Designing a nanobody against Giardia Pcc1

The starting design was a 119-residue nanobody (VHH) modelled against the transcription factor Pcc1 from Giardia intestinalis. All structures here were computed, as was every judgment that an edit helped, hurt or preserved binding; nothing was measured.

Target: MSSGKHFSGALTLALSSSEEVDVLVKSLQGGVSLDAADTVTFSVEDTTVTVLIRASTLKQLRKMYGSYCEAADLVLETISRLGKTTIKN

Starting binder: QVQLVESGGGLVQAGGSLRLSCAASGSISGVFHAGWYRQAPGKQRELVATILPLDYILYADSVKGRFTISRDNAKNTVYLQMNSLKPEDTAVYYCRHVDNKDFSFSQYWGQGTQVTVSS

Predicted structure:
């Protein structure tokens, strides 16, 4: 990738279980289409998920960060309300 | 700009079945969440079934084994098949879509469809 300005931010989510991590990471990965200049990297240590967001502009970074926060909030609320689940794949 | 229209509700006897549909008017891309909620008189709206990205499906304990959520992407339609209906399933059922197009988190609700299960 050609070098240029990039801007990054991270979300750190300390979760309760490996199942919760799996649901969250898969939901966030499956629910977003990225521009070629943007990247999102997921890393997991124990049950802590870090979402590293990289964008070519600060405006784009702000949009992505906000969207991932809202998406994570929705997924975690959904798991809390419904408990254990029927999973495809 | 997106409108959700529920259909398929009605009156049914206990043990019966209904199939709810939620059709989206217009193009939806980046669907993050499709779900069915219900609200019985005097109760708070509750999530019943949802499809998360990668077809990750969740159900409330009260409906597991009886209700099935599905979607037809070609028709922009989400379904709830309700079998073995009980009087306690009586409620207004609402569909919800959450879209994450261009990182713009938007949610849409249908108008609701009444389901009444008589004993």
């Amino acid at each position: 990738m050609s070098s240029g300005k990039h801007f990054s931010g991270a979300l750190t989510l300390a979760l309760s279980s490996s199942e919760e991590v799996d649901v969250l990471v898969k939901s966030l990965q499956g629910g977003v289409s990225l521009d070629a200049a943007d990247t999102v990297t997921f890393s997991v240590e124990d049950t802590t998920v870090t979402v590293l967001i990289r964008a070519s502009t600060l405006k784009q970074l702000r949009k992505m960060y906000g969207s991932y926060c809202e998406a994570a909030d929705l997924v975690l609320e959904t798991i809390s309300r419904l408990g254990k689940t029927t999973i495809k794949n | 700009q997106v409108q959700l229209v529920e259909s398929g509700g009605g009156l049914v006897q206990a043990g019966g079945s209904l199939r709810l549909s939620c059709a989206a008017s217009g193009s939806i891309s980046g669907v993050f969440h499709a779900g069915w909620y219900r609200q019985a008189p005097g109760k708070q709206r509750e999530l019943v079934a949802t499809i998360l990205p990668l077809d990750y499906i969740l159900y409330a304990d009260s409906v597991k084994g009886r209700f099935t959520i599905s979607r037809d992407n070609a028709k922009n339609t989400v379904y709830l098949q309700m079998n073995s209906l009980k009087p306690e399933d009586t409620a207004v059922y609402y569909c919800r879509h959450v879209d994450n197009k261009d990182f713009s988190f938007s949610q849409y609700w249908g108008q609701g469809t009444q389901v009444t299960v008589s004993s």

Numbering runs sequentially along each chain, not by an antibody scheme. The binder lay across two helical stretches of the target. Its CDR1 residue Phe32 bridged them, touching target Ser27 and Gly31 on one and Ala71, Leu74 and Val75 on the other. In CDR2, Pro53, Leu54 and Tyr56 followed the first stretch, while Leu58 and framework Leu47 met the second around target Leu82. From CDR3, Phe103 lay against target Val32 and the Lys63 to Tyr68 region, Phe105 covered target Glu70, Ala71 and Leu74, and Asn100 hydrogen-bonded to target Ser67.

All edits were to the binder. Each mutant was built on and compared with the best design so far, called the reference.

1. The CDR1 edit p.His33Leu came out ahead of the starting design in the prediction. Histidine had rested on target Leu74, whereas leucine only grazed target Thr78. Nearby, binder Leu47, Thr50 and Tyr56 gained contacts with target Arg81, Thr78 and Lys26, respectively, although others lapsed, including the hydrogen bond from Asn100 to target Ser67. Since leucine itself touched so little, the benefit may have come from letting its neighbors settle differently. This mutant became the reference.

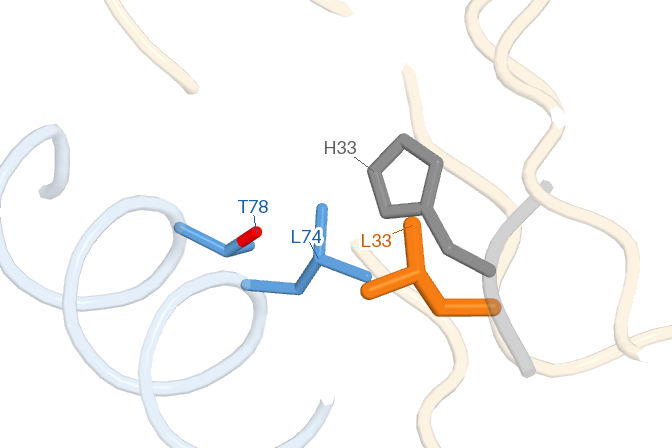
The p.His33Leu site with target Leu74 and Thr78; close-ups show the old side chain in gray, the new in orange and target residues in blue. Throughout, dashed lines are the polar contacts of just the one model drawn; some don't hold up in repeat predictions, and the text doesn't count them.

2. With p.Tyr56Val in CDR2 and p.Phe103Leu in CDR3, the mutant scored about level with the reference. Valine still packed against target Val23 and Lys26 but gave up the tyrosine's hydrogen bond to target Asp22. Leucine kept target Lys63 and Ser67, adding a backbone hydrogen bond to the latter, but no longer reached target Val32, Ser33 or Met64. Gains and losses may have cancelled, and neither edit was kept.

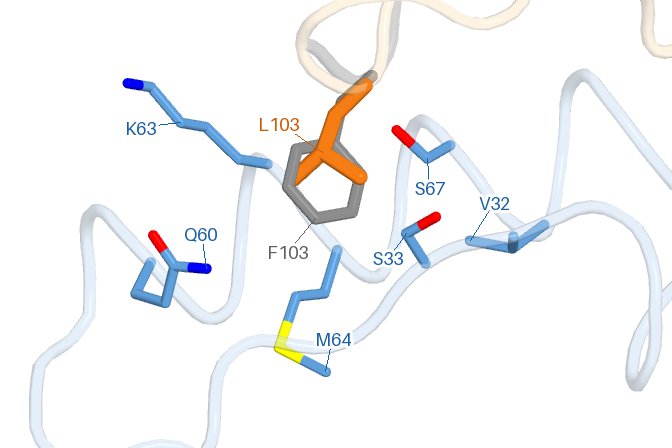
The p.Phe103Leu site with target Val32, Ser33, Lys63, Met64 and Ser67.

3. Combining p.Phe32Val with p.Tyr56Asn made the design far less likely to bind, by the model. The phenyl ring had covered target Gly31, Ala71, Leu74 and Val75; valine merely brushed target Ser27. Asparagine likewise made only glancing contact, with target Val23 and Thr86. The binder shifted, and its Pro53 came away from target Gly30 and Gly31. Shrinking two packing side chains at once probably left too little to hold the pose.

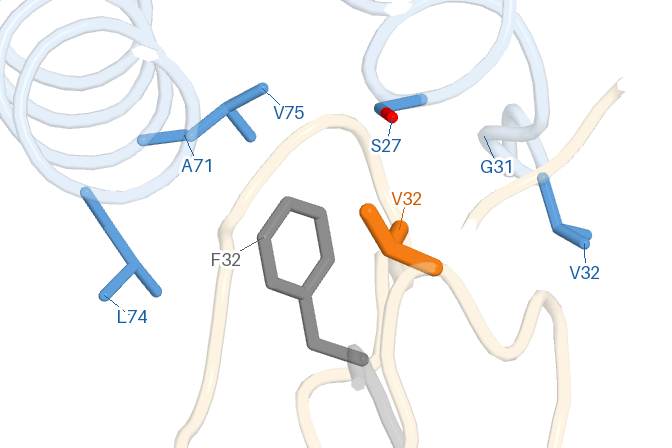
The p.Phe32Val site with target Ser27, Gly31, Ala71, Leu74 and Val75.

4. The CDR2 pair p.Thr50Leu and p.Tyr56Phe was computed to be unfavorable. Leucine sat on target Thr78 as threonine had, and phenylalanine stayed on target Val23 and Lys26. Without the hydroxyl, the bond to target Asp22 disappeared, as did one from binder Asn100 to the backbone of target Gly31. A firmer contact between binder Leu33 and target Thr78 apparently did not make up for these polar losses.

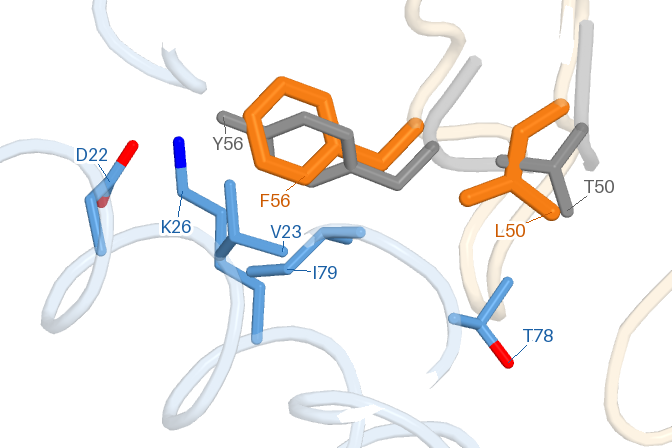
The p.Thr50Leu and p.Tyr56Phe sites with target Asp22, Val23, Lys26 and Thr78.

5. A mutant carrying p.Tyr56Phe and p.Phe103Ile scored below the reference. Phe56 lacked the bond to target Asp22 and this time packed on target Lys26 and Asn89, leaving Val23. Ile103 only skimmed target Lys63, Ser67 and Glu70. Its branched side chain seemed a poor substitute for the ring, although the two edits could not be separated.

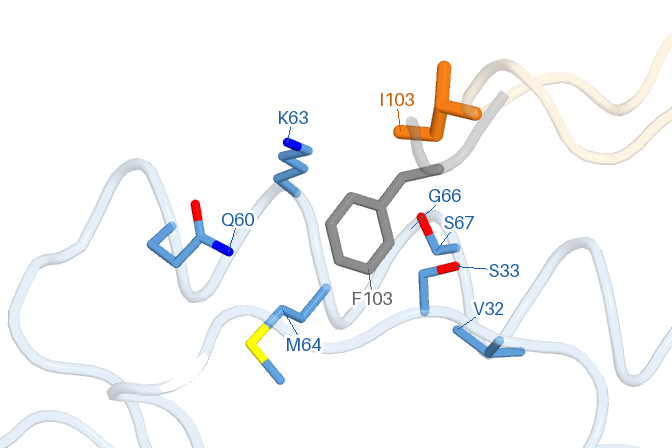
The p.Phe103Ile site with target Val32, Ser33, Lys63, Met64 and Ser67.

6. On its own, p.Pro53Tyr in CDR2 fell far behind in the prediction. Proline had fitted against target Ser27, Gly30 and Gly31. Tyrosine kept both glycines and hydrogen-bonded to the backbone of target Gly30, but lost Ser27, while binder Leu54 lost its own contact with that glycine. Glycines let a partner approach a helix closely, so the compact, rigid proline probably suited this surface better than a bulky ring.

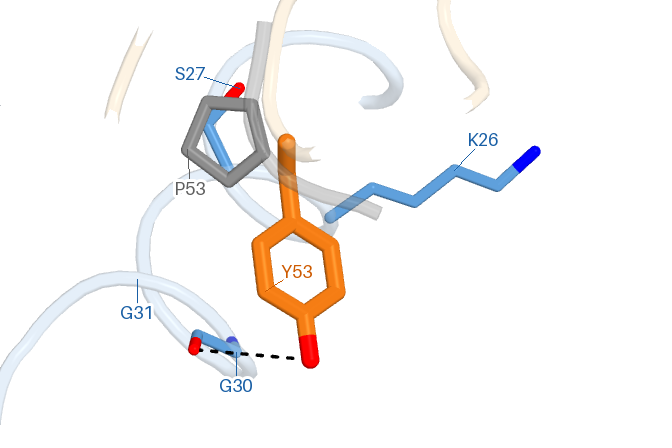
The p.Pro53Tyr site with target Lys26, Ser27, Gly30 and Gly31.

7. Together, p.Thr50His and the CDR3 edit p.Asp102Tyr left the design less likely to bind, by the model. Histidine retained the packing on target Thr78 and added a hydrogen bond to it. Aspartate, however, had formed a salt bridge with target Lys63, which tyrosine hardly touched. Losing that charge pair may have outweighed the new bond.

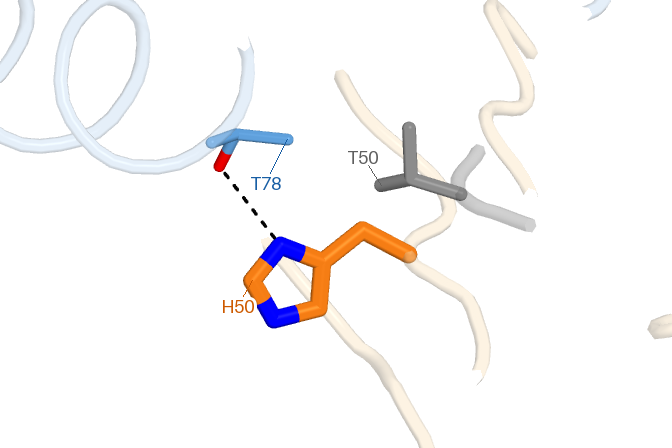
The p.Thr50His site with target Thr78.

8. The edits p.Phe32Asp and p.Asp102Glu were computed to be strongly unfavorable. The complex could not be placed with confidence, so the new contacts were unknown. Glutamate preserved the charge that had paired with target Lys63, whereas aspartate put a charge where the ring had met target Ala71, Leu74 and Val75. Burying a carboxylate is costly, making position 32 the likelier cause.

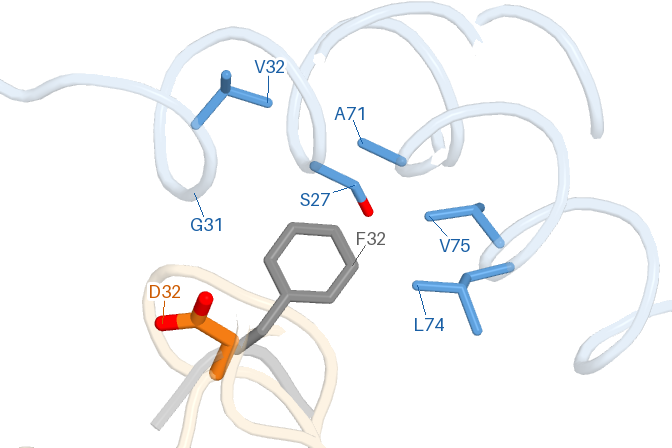
The p.Phe32Asp variant laid onto the earlier design's pose, with target Gly31, Ala71, Leu74 and Val75.

9. Pairing p.Tyr56Ile with p.Phe103Tyr gave a mutant that scored above the reference. Isoleucine held target Val23 and Lys26 without the bond to Asp22. Tyrosine kept most of the phenylalanine's packing, exchanged target Ser33 for Leu34, and hydrogen-bonded to target Asp38 and the backbone of Asp35; its own backbone bonded to target Ser67. These bonds plausibly outweighed two drawbacks: binder Asp102 now lay near the like-charged target Asp35, and binder Asn100 lost its bond to target Gly31. Neither edit was tested alone, and both entered the new reference.

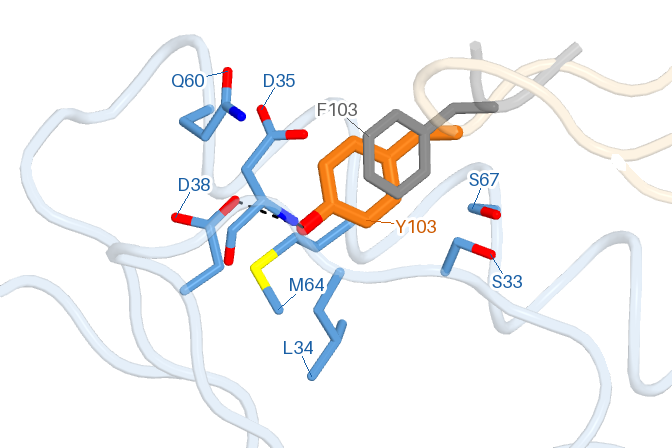
The p.Phe103Tyr site with target Leu34, Asp35, Asp38, Met64 and Ser67.

10. Two CDR2 edits, p.Leu52Phe and p.Asp55Ser, came out behind in the prediction. Leucine had made only light contacts, while phenylalanine packed against target Val23, Val75, Thr78 and Ile79. Position 55 had no steady partner before or after. The contacts did not explain the decline, since the packing looked more extensive.

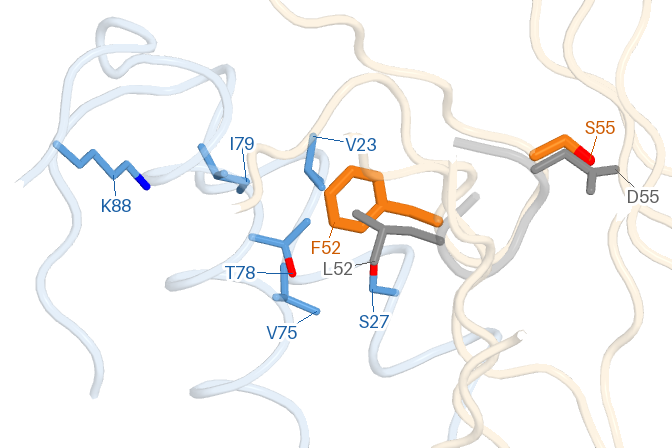
The p.Leu52Phe and p.Asp55Ser sites with target Val23, Val75, Thr78 and Ile79.

11. The mutant with p.Leu52Gly and p.Tyr103Phe scored far below the reference. Glycine gave up even the leucine's light contacts and may have loosened CDR2. Phenylalanine retained much of the packing but lost the hydrogen bonds to target Asp35, Asp38 and Ser67. The result was consistent with a role for the tyrosine hydroxyl, though the glycine could have accounted for much of it.

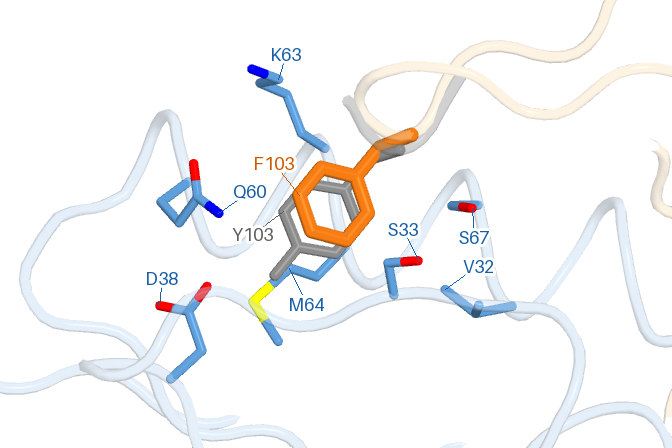
The p.Tyr103Phe site with target Val32, Asp38, Lys63, Met64 and Ser67.

12. The single CDR2 edit p.Ile57Lys left the design about as likely to bind as before, by the model. Both side chains just grazed target Thr86 and Lys88, with lysine also brushing Ile87. This peripheral position seemed to tolerate a charge without profiting from it, and the edit was not kept.

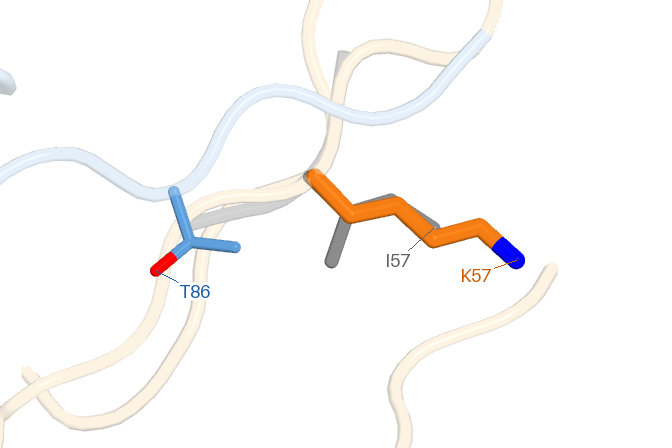
The p.Ile57Lys site with target Thr86.

13. Introducing p.Phe32Tyr and p.Leu54Phe put the mutant far behind in the prediction. Tyr32 hydrogen-bonded to the backbone of target Ser27 but lost target Leu74. Phe54 traded target Lys26 for Gln29 while staying on Gly30. Binder Asn100 and Tyr103 also gained hydrogen bonds, so the contacts hardly accounted for so large a fall. The hydroxyl may have been awkward between the helices, or the ring too bulky at position 54.

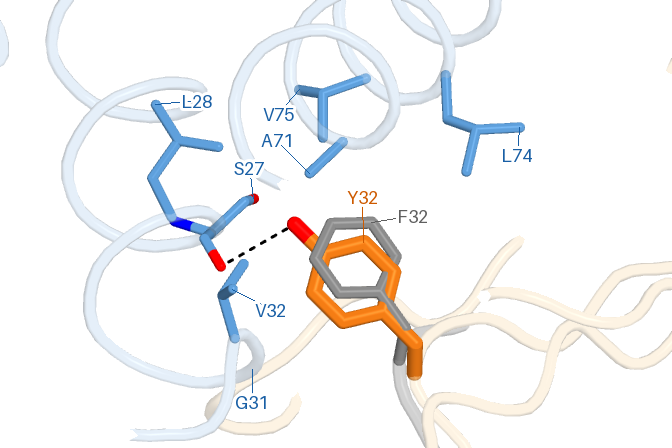
The p.Phe32Tyr site with target Ser27, Gly31, Ala71, Leu74 and Val75.

14. The combination of p.Gly30Asp in CDR1 and p.Ser104Leu in CDR3 was computed to be favorable. Neither position made steady contact with the target, before or after, so the interface offered no direct explanation. An effect on loop conformation was possible, since these residues lay close in sequence to binder Phe32 and Tyr103. Both edits were carried into the reference.

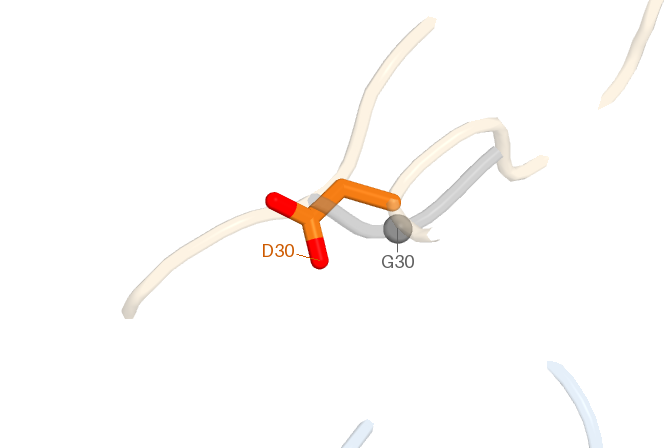
The p.Gly30Asp site, with no target residue close enough to be drawn.

15. With p.Leu33Ile and the CDR3 edit p.Phe105Trp, the design was less likely to bind, by the model. Isoleucine packed on target Leu74, which leucine had only brushed. Tryptophan kept target Ser67 and Ala71 but exchanged Glu70 and Leu74 for Leu28 and Tyr68. The binder moved, and its Phe32 lost target Gly31, Ala71 and Leu74. The larger ring may have found room at the expense of that central contact.

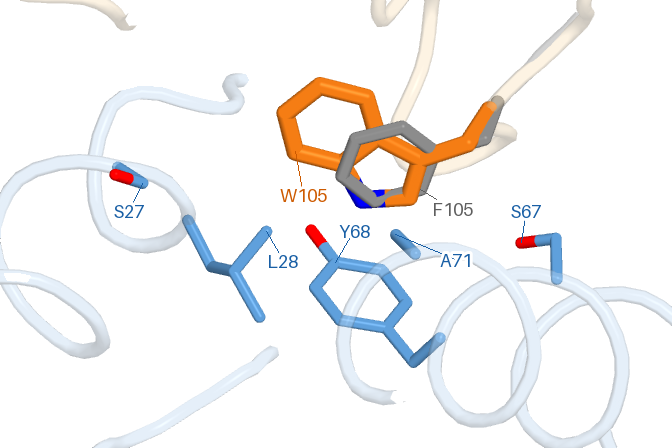
The p.Phe105Trp site, with the old binder laid onto the new pose, showing target Leu28, Ser67, Tyr68 and Ala71.

16. The edits p.Ile56Trp and p.Asn100Met scored far below the reference. Despite its size, tryptophan kept target Val23 but lost Lys26. Methionine packed on target Ala71 in place of the asparagine's hydrogen bond to Ser67, and binder Tyr103 also lost its bond to that serine. Either the added bulk or the lost polar contacts could have been responsible.

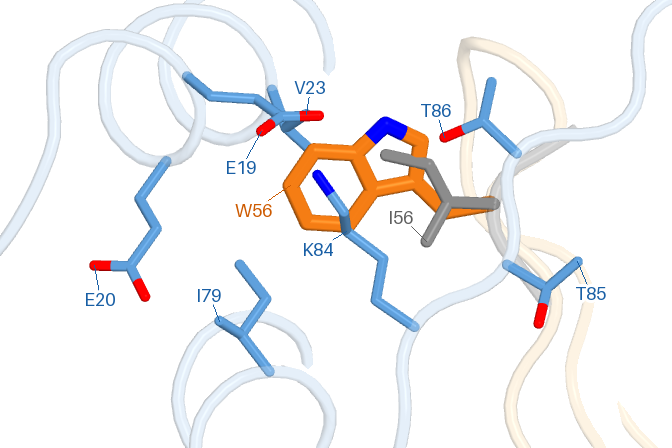
The p.Ile56Trp site, with the old binder laid onto the new pose, showing target Glu19, Val23, Ile79 and Thr86.

The best design overall was mutant 14, carrying p.Gly30Asp, p.His33Leu, p.Tyr56Ile, p.Phe103Tyr and p.Ser104Leu. It came out far ahead of the starting design in the prediction, with a confidently modelled interface.

Final binder: QVQLVESGGGLVQAGGSLRLSCAASGSISDVFLAGWYRQAPGKQRELVATILPLDIILYADSVKGRFTISRDNAKNTVYLQMNSLKPEDTAVYYCRHVDNKDYLFSQYWGQGTQVTVSS

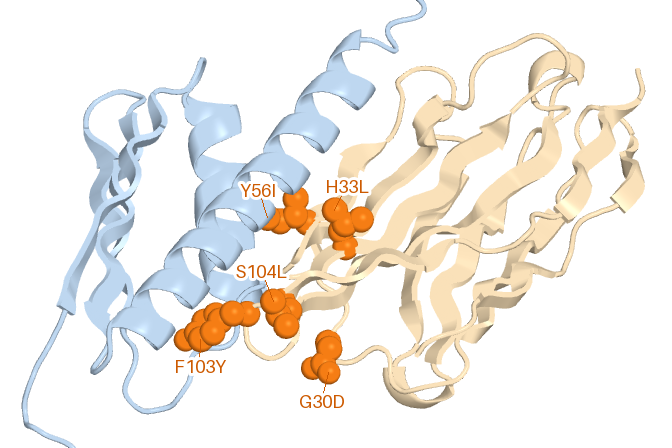
The final complex, with the target in pale blue, the binder in pale orange and side chains that differ from the start as orange spheres.

For this target, the predictions favored a largely nonpolar binder face with a few well-placed hydrogen bonds. At its center was Phe32, on target Gly31, Ala71, Leu74 and Val75; every mutant replacing it fared far worse, though each carried a second edit. Compact Pro53 suited the target's glycines, with Leu54 and Ile56 supplying aliphatic packing around target Lys26. Binder Leu47, Thr50 and Leu58 covered the target's Thr78 to Leu82 stretch, and Leu52 touched target Val75. In CDR3, the favored arrangement had Tyr103 packing on target Met64 and bonding to the Asp35 and Asp38 loop, polar Asn100 meeting target Ser67, and Phe105 on target Ala71 and Leu74. Leucine was preferred to histidine at binder position 33.

The predictions argued against shrinking, charging or adding a hydroxyl to Phe32, and most directly against a tyrosine in place of Pro53. Mutants with larger side chains at binder positions 50, 52, 54 or 105, or phenylalanine or tryptophan at 56, also fell behind, although those edits were never isolated. An extra contact or hydrogen bond was often not enough, especially when existing packing was disturbed.